# Reading a minibinder's interface with diphthine--ammonia ligase

The target is a bacterial diphthine--ammonia ligase: MTAPLFVMSWSGGKDSCLALWRTLQSGARPLALLSMLDETGARSRSHGISPEVLQAQVEALAIPLVTGSATWGEYEAVFVAQLQALKAQGAEMAVFGDIDLQPHRDWEEKVCAAAGLQAVLPLWQEQRLDLVREFVDAGFVATIVVIRNDLMAADYLGQVLDHALIARMQSEGIDPCGEGGEFHTLVTAGPLFAQALPLREKARHQHDKYSMLEFELSDSI

The starting design is a 65-residue minibinder: MTMTLEEAKELFDEALDAGVSDIFGVAKELNEILRNSPGITEETMREFDEHMAEKMLFYSTYFYN

Co-folded model of the target and the binder:
């Protein structure tokens, strides 16, 4: 009996990483990571991560990357086309890192059905705080790369998500899981990674409603 | 059916705030209507896509974390 083959919907952040971790521990076999880029291919639709940083994650994970490029108006059609191609390569499941937002699950089930895949949500309806603690306890390293300016102090940007930062967030009334869009993370190291990503800060971008930290590959060493 | 850029932005924001299960279908439909509206340029279409990208990032737990 052959373990099921899956595609992982990959944001590069903590939830998709934890979902990948759990799915690998279940014995399922990874076919590919799937990430959606903007129309130009220059940025991830999820976090604005450059293709080179995304590729560095992929190399460290040693799982092939598949990408689609789309405007938001074409996003679903391109996503379904990518799932159909992966189905043709033998994928049986598509895995998603969503926790408790039903509209996300509904959409994921819709697109998976259109491609003949089973949607699998390993983190579904588990406790948010327990999940973020599991992520940190497993040894994953994630940096905060997007914050909402109205919800979080600016000095959160660039900090590593650890137990101290979780405790600080709780004391300030911030959901440490970030599921309300309070912040987004980039995973740079952990048990699935062959090595920590060689990144350095490229720029910080402050917008009216949110701030972002942009990384680039370090040439060092 | 036709609409302005501001009408498209407002309808997208309302759908997102309402938590509709098919926000990508809404994005597709609004994109089609706006593109076929009088006086709409590729610059306007890019501005709408940027508006949607900003709103999706603000509600990013909607789709990916």
């Amino acid at each position: 009996m052959t373990a099921p083959l899956f595609v992982m919907s990959w944001s590069g952040g903590k939830d998709s990483c934890l979902a990948l971790w759990r799915t690998l521990q279940s014995g399922a076999r990874p076919l590919a990571l799937l990430s959606m880029l903007d129309e130009t291919g220059a940025r991830s639709r999820s976090h604005g991560i450059s293709p080179e940083v995304l590729q560095a994650q992929v190399e460290a994970l040693a799982i092939p990357l598949v990408t689609g490029s789309a405007t938001w108006g074409e996003y679903e059609a391109v996503f379904v086309a990518q799932l159909q191609a992966l189905k043709a390569q033998g994928a049986e499941m598509a895995v998603f890192g969503d926790i408790d937002l039903q509209p996300h699950r509904d959409w994921e089930e819709k697109v998976c059905a259109a491609a003949g895949l089973q949607a699998v949500l390993p983190l579904w309806q588990e406790q948010r705080l327990d999940l973020v603690r599991e992520f940190v306890d497993a040894g994953f390293v994630a940096t905060i790369v997007v914050i909402r300016n109205d919800l979080m102090a600016a000095d959160y940007l660039g900090q590593v998500l650890d137990h101290a930062l979780i405790a600080r967030m709780q004391s300030e009334g911030i959901d440490p899981c970030g599921e309300g869009g309070e912040f987004h993370t980039l995973v740079t190291a952990g048990p699935l990674f062959a090595q920590a990503l060689p990144l350095r800060e490229k720029a910080r971008h402050q917008h009216d409603k949110y701030s972002m930290l942009e990384f680039e590959l370090s040439d060092s060493i | 059916m036709t609409m302005t850029l501001e009408e498209a932005k407002e309808l997208f924001d309302e759908a997102l705030d309402a938590g509709v299960s098919d926000i990508f279908g809404v994005a597709k439909e609004l994109n089609e209507i706006l593109r076929n509206s009088p006086g709409i340029t590729e610059e306007t279409m890019r501005e709408f896509d940027e508006h949607m990208a900003e709103k999706m990032l603000f509600y990013s737990t909607y789709f990916y974390n």

The site on the target includes the aromatic residues W72, Y75, H104 and W107 in helices, R45 and the stretch from E179 to G181 in loops, and H184 and Y210 in strands. The binder faces it with its second and third helices and adjoining loops.

All structures and binding effects here come from computer modelling, not measurement. Each step mutates the parent sequence, meaning the best design so far, and is compared with it.

## Step 1: M52N

Q: What happens when M52, in the binder's third helix, becomes a shorter, polar asparagine?

A: M52N is predicted to be harmful and is not kept. Both side chains lie against target W72, but methionine's flexible, nonpolar chain probably suits the indole ring better than an amide does. Elsewhere, the binder's tail gains contacts with target R45, S46 and Y75, while binder N31 leaves target G73.

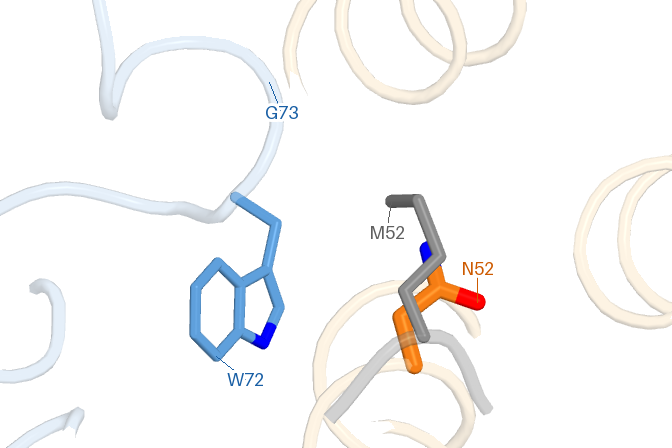
M52N beside target W72 and G73, with the old side chain in gray, the new one in orange and target residues in blue. These views use one predicted model apiece and draw its polar contacts as dashes; the description keeps to bonds found in a majority of the models.

## Step 2: D49T

Q: Can threonine stand in for D49 on the same binder helix?

A: D49T is predicted to diminish binding sharply, so the parent sequence stays. The aspartate forms a salt bridge with target R45, rests against T71 and hydrogen-bonds to the backbone of W72. The variant cannot be placed reliably, leaving its contacts unknown. Threonine lacks the negative charge, and losing that pairing with arginine is a likely cause.

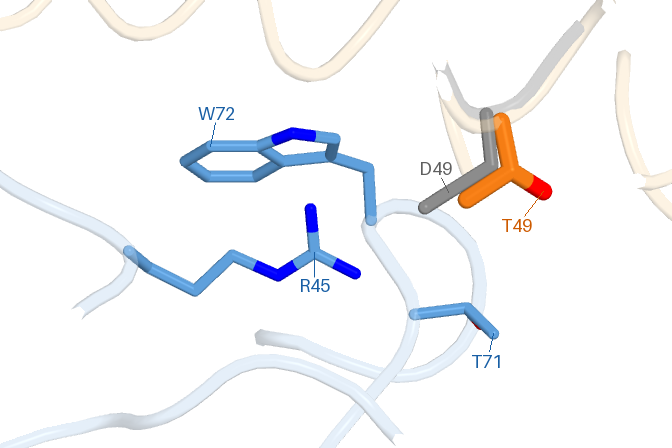
D49T, with the variant laid onto the earlier design's pose, near target R45, T71 and W72.

## Step 3: M52R

Q: How does a long, charged arginine fare at binder position 52?

A: M52R underperforms in silico by a wide margin and is dropped. Methionine lies against target W72, whereas the arginine variant has no dependable bound arrangement. Arginine can stack on tryptophan in other settings, but this result and M52N together suggest a preference for a nonpolar side chain.

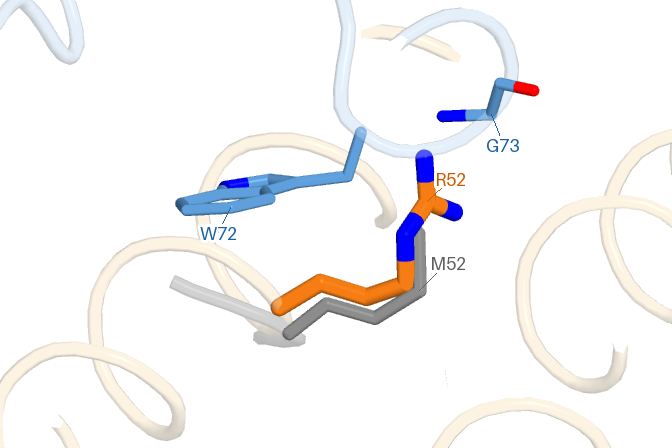
M52R with target W72 and G73.

## Step 4: F24T

Q: What follows from trading the ring of F24, in the binder's second helix, for threonine?

A: F24T is predicted to be very harmful, and phenylalanine stays. Its ring nestles among target W72, Y75 and W107. The variant's placement is uncertain, but a small, partly polar threonine probably cannot cover this broad aromatic surface.

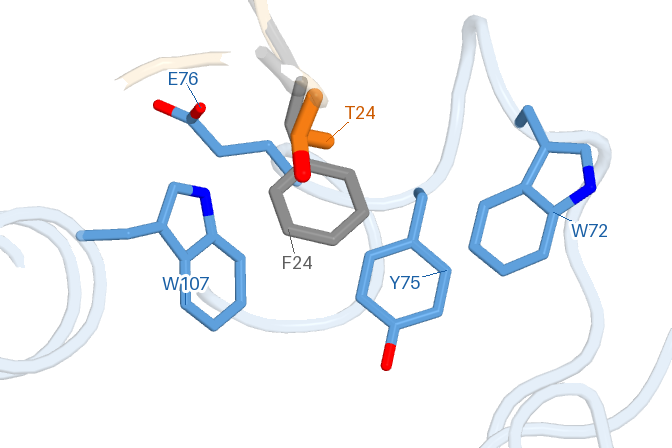
F24T among target W72, Y75, E76 and W107.

## Step 5: A27Y/K55E

Q: What if the binder takes a tyrosine at position 27 in its second helix and reverses the charge at position 55 in its third?

A: A27Y/K55E underperforms in silico, and neither mutation is kept. Binder A27 touches target W72, and tyrosine extends that contact to G73. Binder K55 sits near the like-charged target K209, with which glutamate forms a salt bridge.

Binder Y62 and F63 also gain aromatic partners, but binder D49 loses target R45 and T71, and binder N31 loses target G73. The bulky tyrosine may shift the helices, although the two mutations cannot be judged separately. A new salt bridge does not guarantee a better interface.

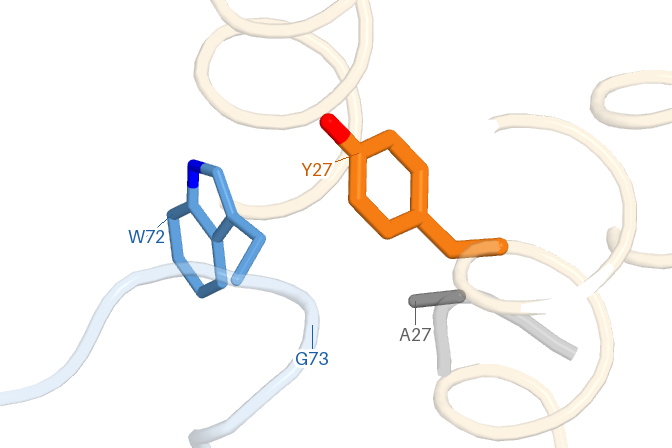
A27Y next to target W72 and G73.

## Step 6: Y62G

Q: What does removing the side chain of Y62, in the binder's tail loop, do?

A: Y62G is predicted to boost binding and enters the parent sequence. Tyrosine leans against target H104, whereas glycine hydrogen-bonds to it through the backbone. Binder T61 now reaches H104 too, and binder Y64 meets target S46 and H184. Glycine's small size and flexibility plausibly let the tail settle closer.

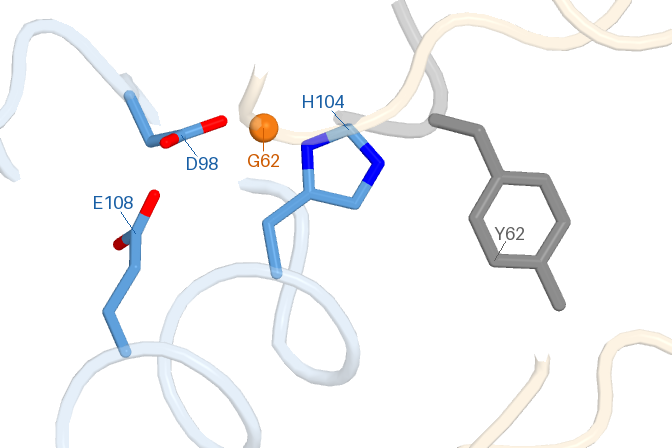
Y62G, with the old binder laid onto the new pose, near target D98, H104 and E108.

## Step 7: F24D

Q: Does a negatively charged aspartate suit binder position 24?

A: F24D is predicted to diminish binding greatly and is discarded. It removes the ring that meets target W72, Y75 and W107, and no trustworthy pose emerges. As with threonine, lost nonpolar surface is the likely problem, perhaps compounded by the charge of nearby target E76.

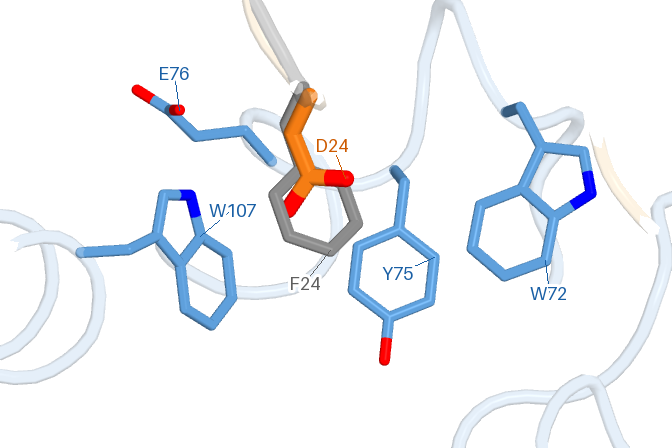
F24D, with the variant laid onto the earlier design's pose, among target W72, Y75, E76 and W107.

## Step 8: D49Y/A53I

Q: How does the binder's third helix respond to larger, more hydrophobic residues at positions 49 and 53?

A: D49Y/A53I underperforms severely in silico, leaving the parent sequence unchanged. Binder D49 pairs with target R45 and touches T71 and W72, though it also lies near the like-charged target E39. Binder A53 sits against W72. The variant's contacts cannot be read with confidence. Losing the aspartate would fit the D49T result, but crowding by isoleucine may contribute.

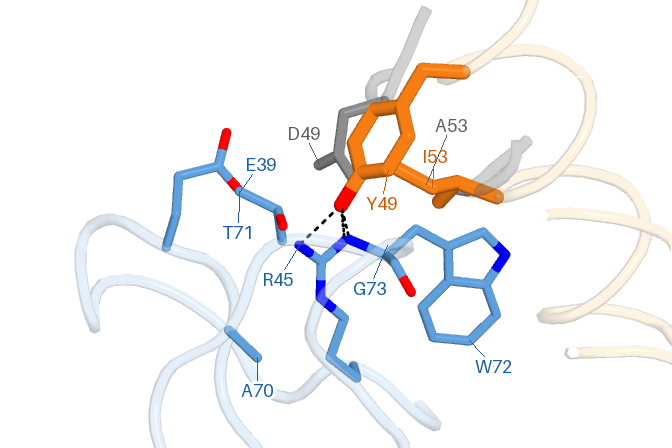
D49Y/A53I with target residues including E39, R45, T71 and W72.

## Step 9: E54Q

Q: Does the charge of E54, in the binder's third helix, matter?

A: E54Q is predicted to be harmless but brings no gain, so it is not adopted. Glutamate rests on target Y210, while glutamine only grazes it, and binder G62 loses its hydrogen bond to target H104. The charge at position 54 appears dispensable.

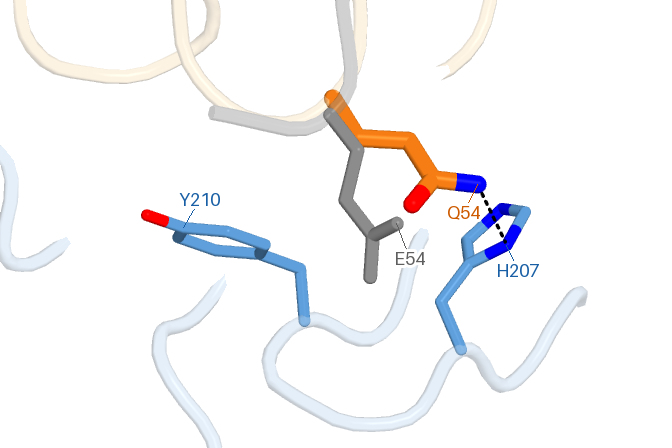
E54Q near target H207 and Y210.

## Step 10: M56V

Q: Can valine, also nonpolar, replace M56 in the binder's third helix?

A: M56V is predicted to be very harmful and is rejected. Both residues touch target W72, and elsewhere binder T61 slips away from target H104. These contacts do not explain so large a drop. Possibly the short, branched valine covers the ring less well, and it is generally less suited to helices.

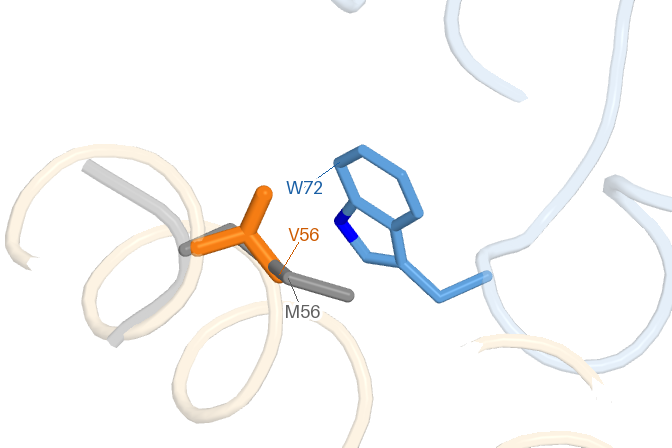
M56V against target W72.

## Step 11: S21A

Q: What happens when S21, in the loop before the binder's second helix, loses its hydroxyl?

A: S21A performs about as well as the parent sequence in silico, and serine stays. Either residue merely brushes target P103 and D106, suggesting that the hydroxyl contributes little.

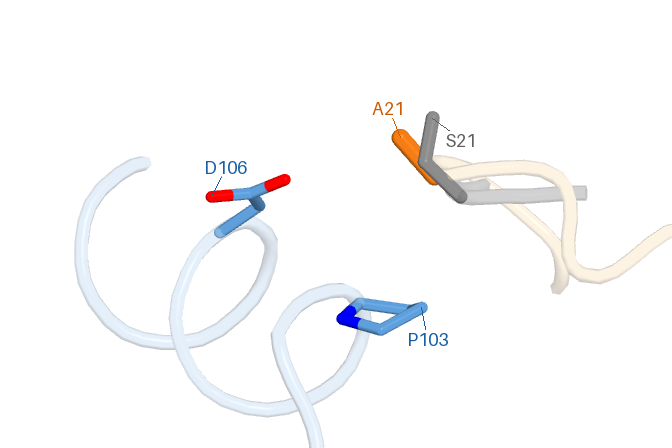
S21A beside target P103 and D106.

## Step 12: S60T

Q: What does an extra methyl group do at S60, where the binder's tail begins?

A: S60T is predicted to be harmless, with no advantage to carry forward. Serine makes a backbone hydrogen bond to target H104 and lies against G180. Threonine has only glancing contact with target H104, E179 to G181, and H184. Those serine contacts therefore seem inessential.

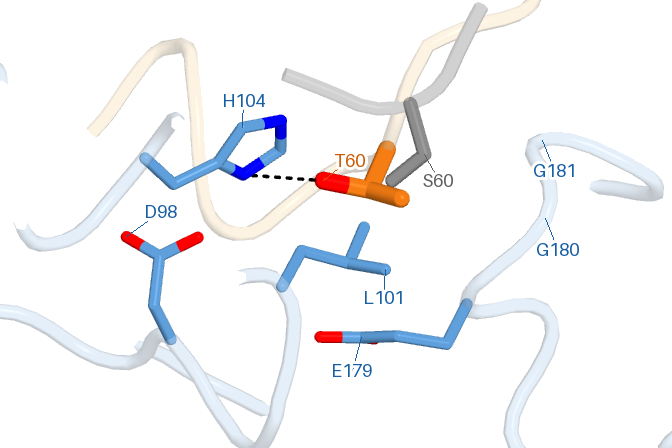
S60T with target residues including H104, E179, G180 and G181.

## Step 13: N31S

Q: How does shortening N31 to serine, in the binder's second helix, affect the design?

A: N31S outperforms the parent sequence in silico and is carried forward with Y62G. Asparagine presses against target G73, while serine hardly reaches it, and binder T61 loses contact with target H104. The contacts offer no clear reason for the gain, though a smaller residue might ease crowding near G73.

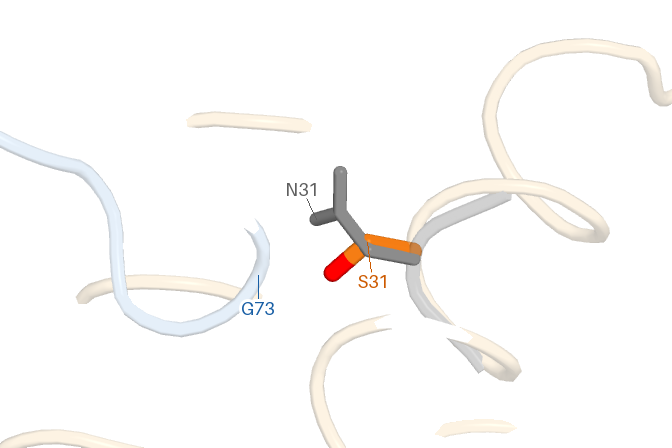
N31S next to target G73.

## Step 14: A27Q/G62N

Q: What if two small binder residues, A27 in the second helix and G62 in the tail, acquire amide side chains?

A: A27Q/G62N is predicted to diminish binding steeply, and both mutations are dropped. In the current parent sequence, A27 touches target W72 and the G62 backbone hydrogen-bonds to target E179. The variant yields no reliable placement. Either mutation could be responsible, since the earlier results are consistent with both positions needing to stay small.

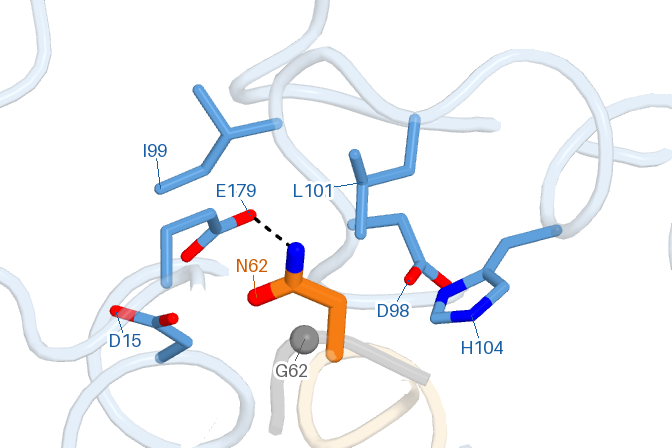
G62N with target residues including D98, L101, H104 and E179.

## Step 15: E54D/L57M

Q: What comes of shortening the acid at position 54 and swapping leucine for methionine at 57, both in the binder's third helix?

A: E54D/L57M is predicted to leave binding about the same, so the parent sequence stands. Aspartate hydrogen-bonds to target Y210, on which glutamate simply rests. Methionine keeps leucine's contacts with target V146, H184 and Y210, including the backbone hydrogen bond to H184, and trades H47 for M212. Binder A53 loses target W72. These changes may be minor or may offset one another.

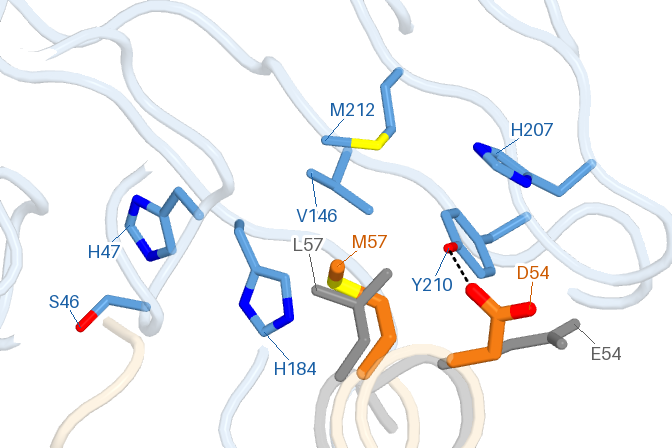
E54D/L57M with target residues including H47, V146, H184, Y210 and M212.

## Step 16: A53S/F63L

Q: What if A53 in the binder's third helix gains a hydroxyl while F63 in its tail becomes leucine?

A: A53S/F63L is predicted to be helpful, and both mutations are kept. Where alanine only touches target W72, serine hydrogen-bonds to both R45 and W72. Binder F63 lies against target H104 and W107, with backbone hydrogen bonds to D98 and H104. Leucine gives up those bonds and sits against target H104 and E108. Serine's new polar contacts are a plausible explanation, but neither mutation is tested alone.

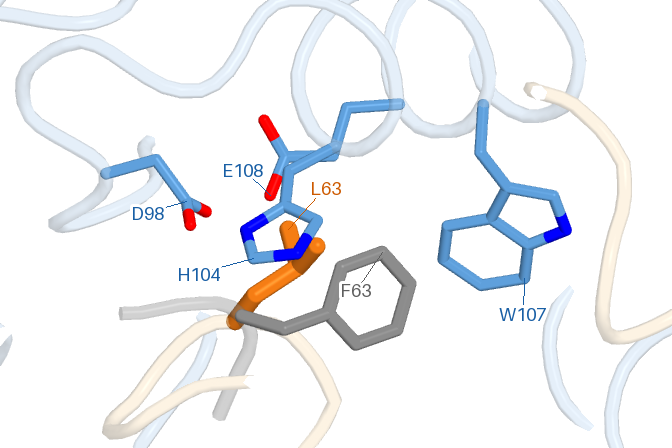
F63L among target D98, H104, W107 and E108.

## The resulting design: N31S/A53S/Y62G/F63L

The best design of the series far outperforms the start in silico, and its interface is predicted with confidence.

Its sequence is: MTMTLEEAKELFDEALDAGVSDIFGVAKELSEILRNSPGITEETMREFDEHMSEKMLFYSTGLYN

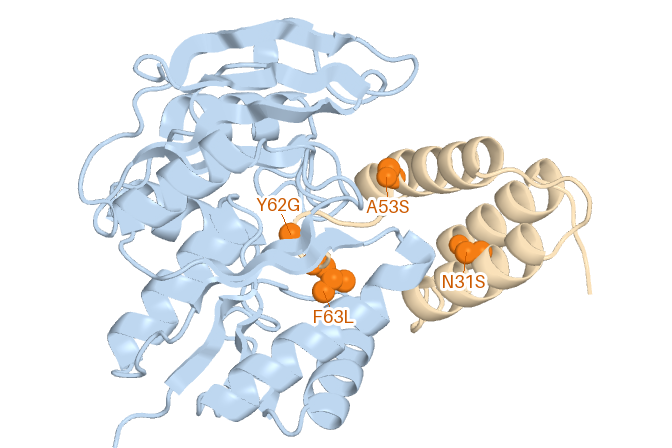
The whole final complex, with the target in pale blue, the binder in pale orange and the side chains that differ from the start as orange spheres.

## What this target wants from a binder

The predictions favor a nonpolar cradle around target W72, built from phenylalanine at binder position 24, which also reaches target Y75 and W107, and methionines at 52 and 56. Beside it, they favor aspartate at binder position 49, linking target R45 and the W72 backbone. Polar or charged residues at 24 and 52, valine at 56 and loss of the aspartate are the changes to avoid.

Around that core, the predictions lean toward small binder residues: serine at 31 and glycine at 62. Alanine at 27, serine at 53 and leucine at 63 also belong to the favored design, though their evidence comes only from paired mutations. Every variant that adds bulk at 27 underperforms in silico, as does the one with isoleucine at 53.

Binder positions 21, 54 and 60 are predicted to tolerate conservative swaps, as is 57 when methionine accompanies D54. These offer the most apparent freedom, provided the side chains surrounding target W72 and R45 are preserved.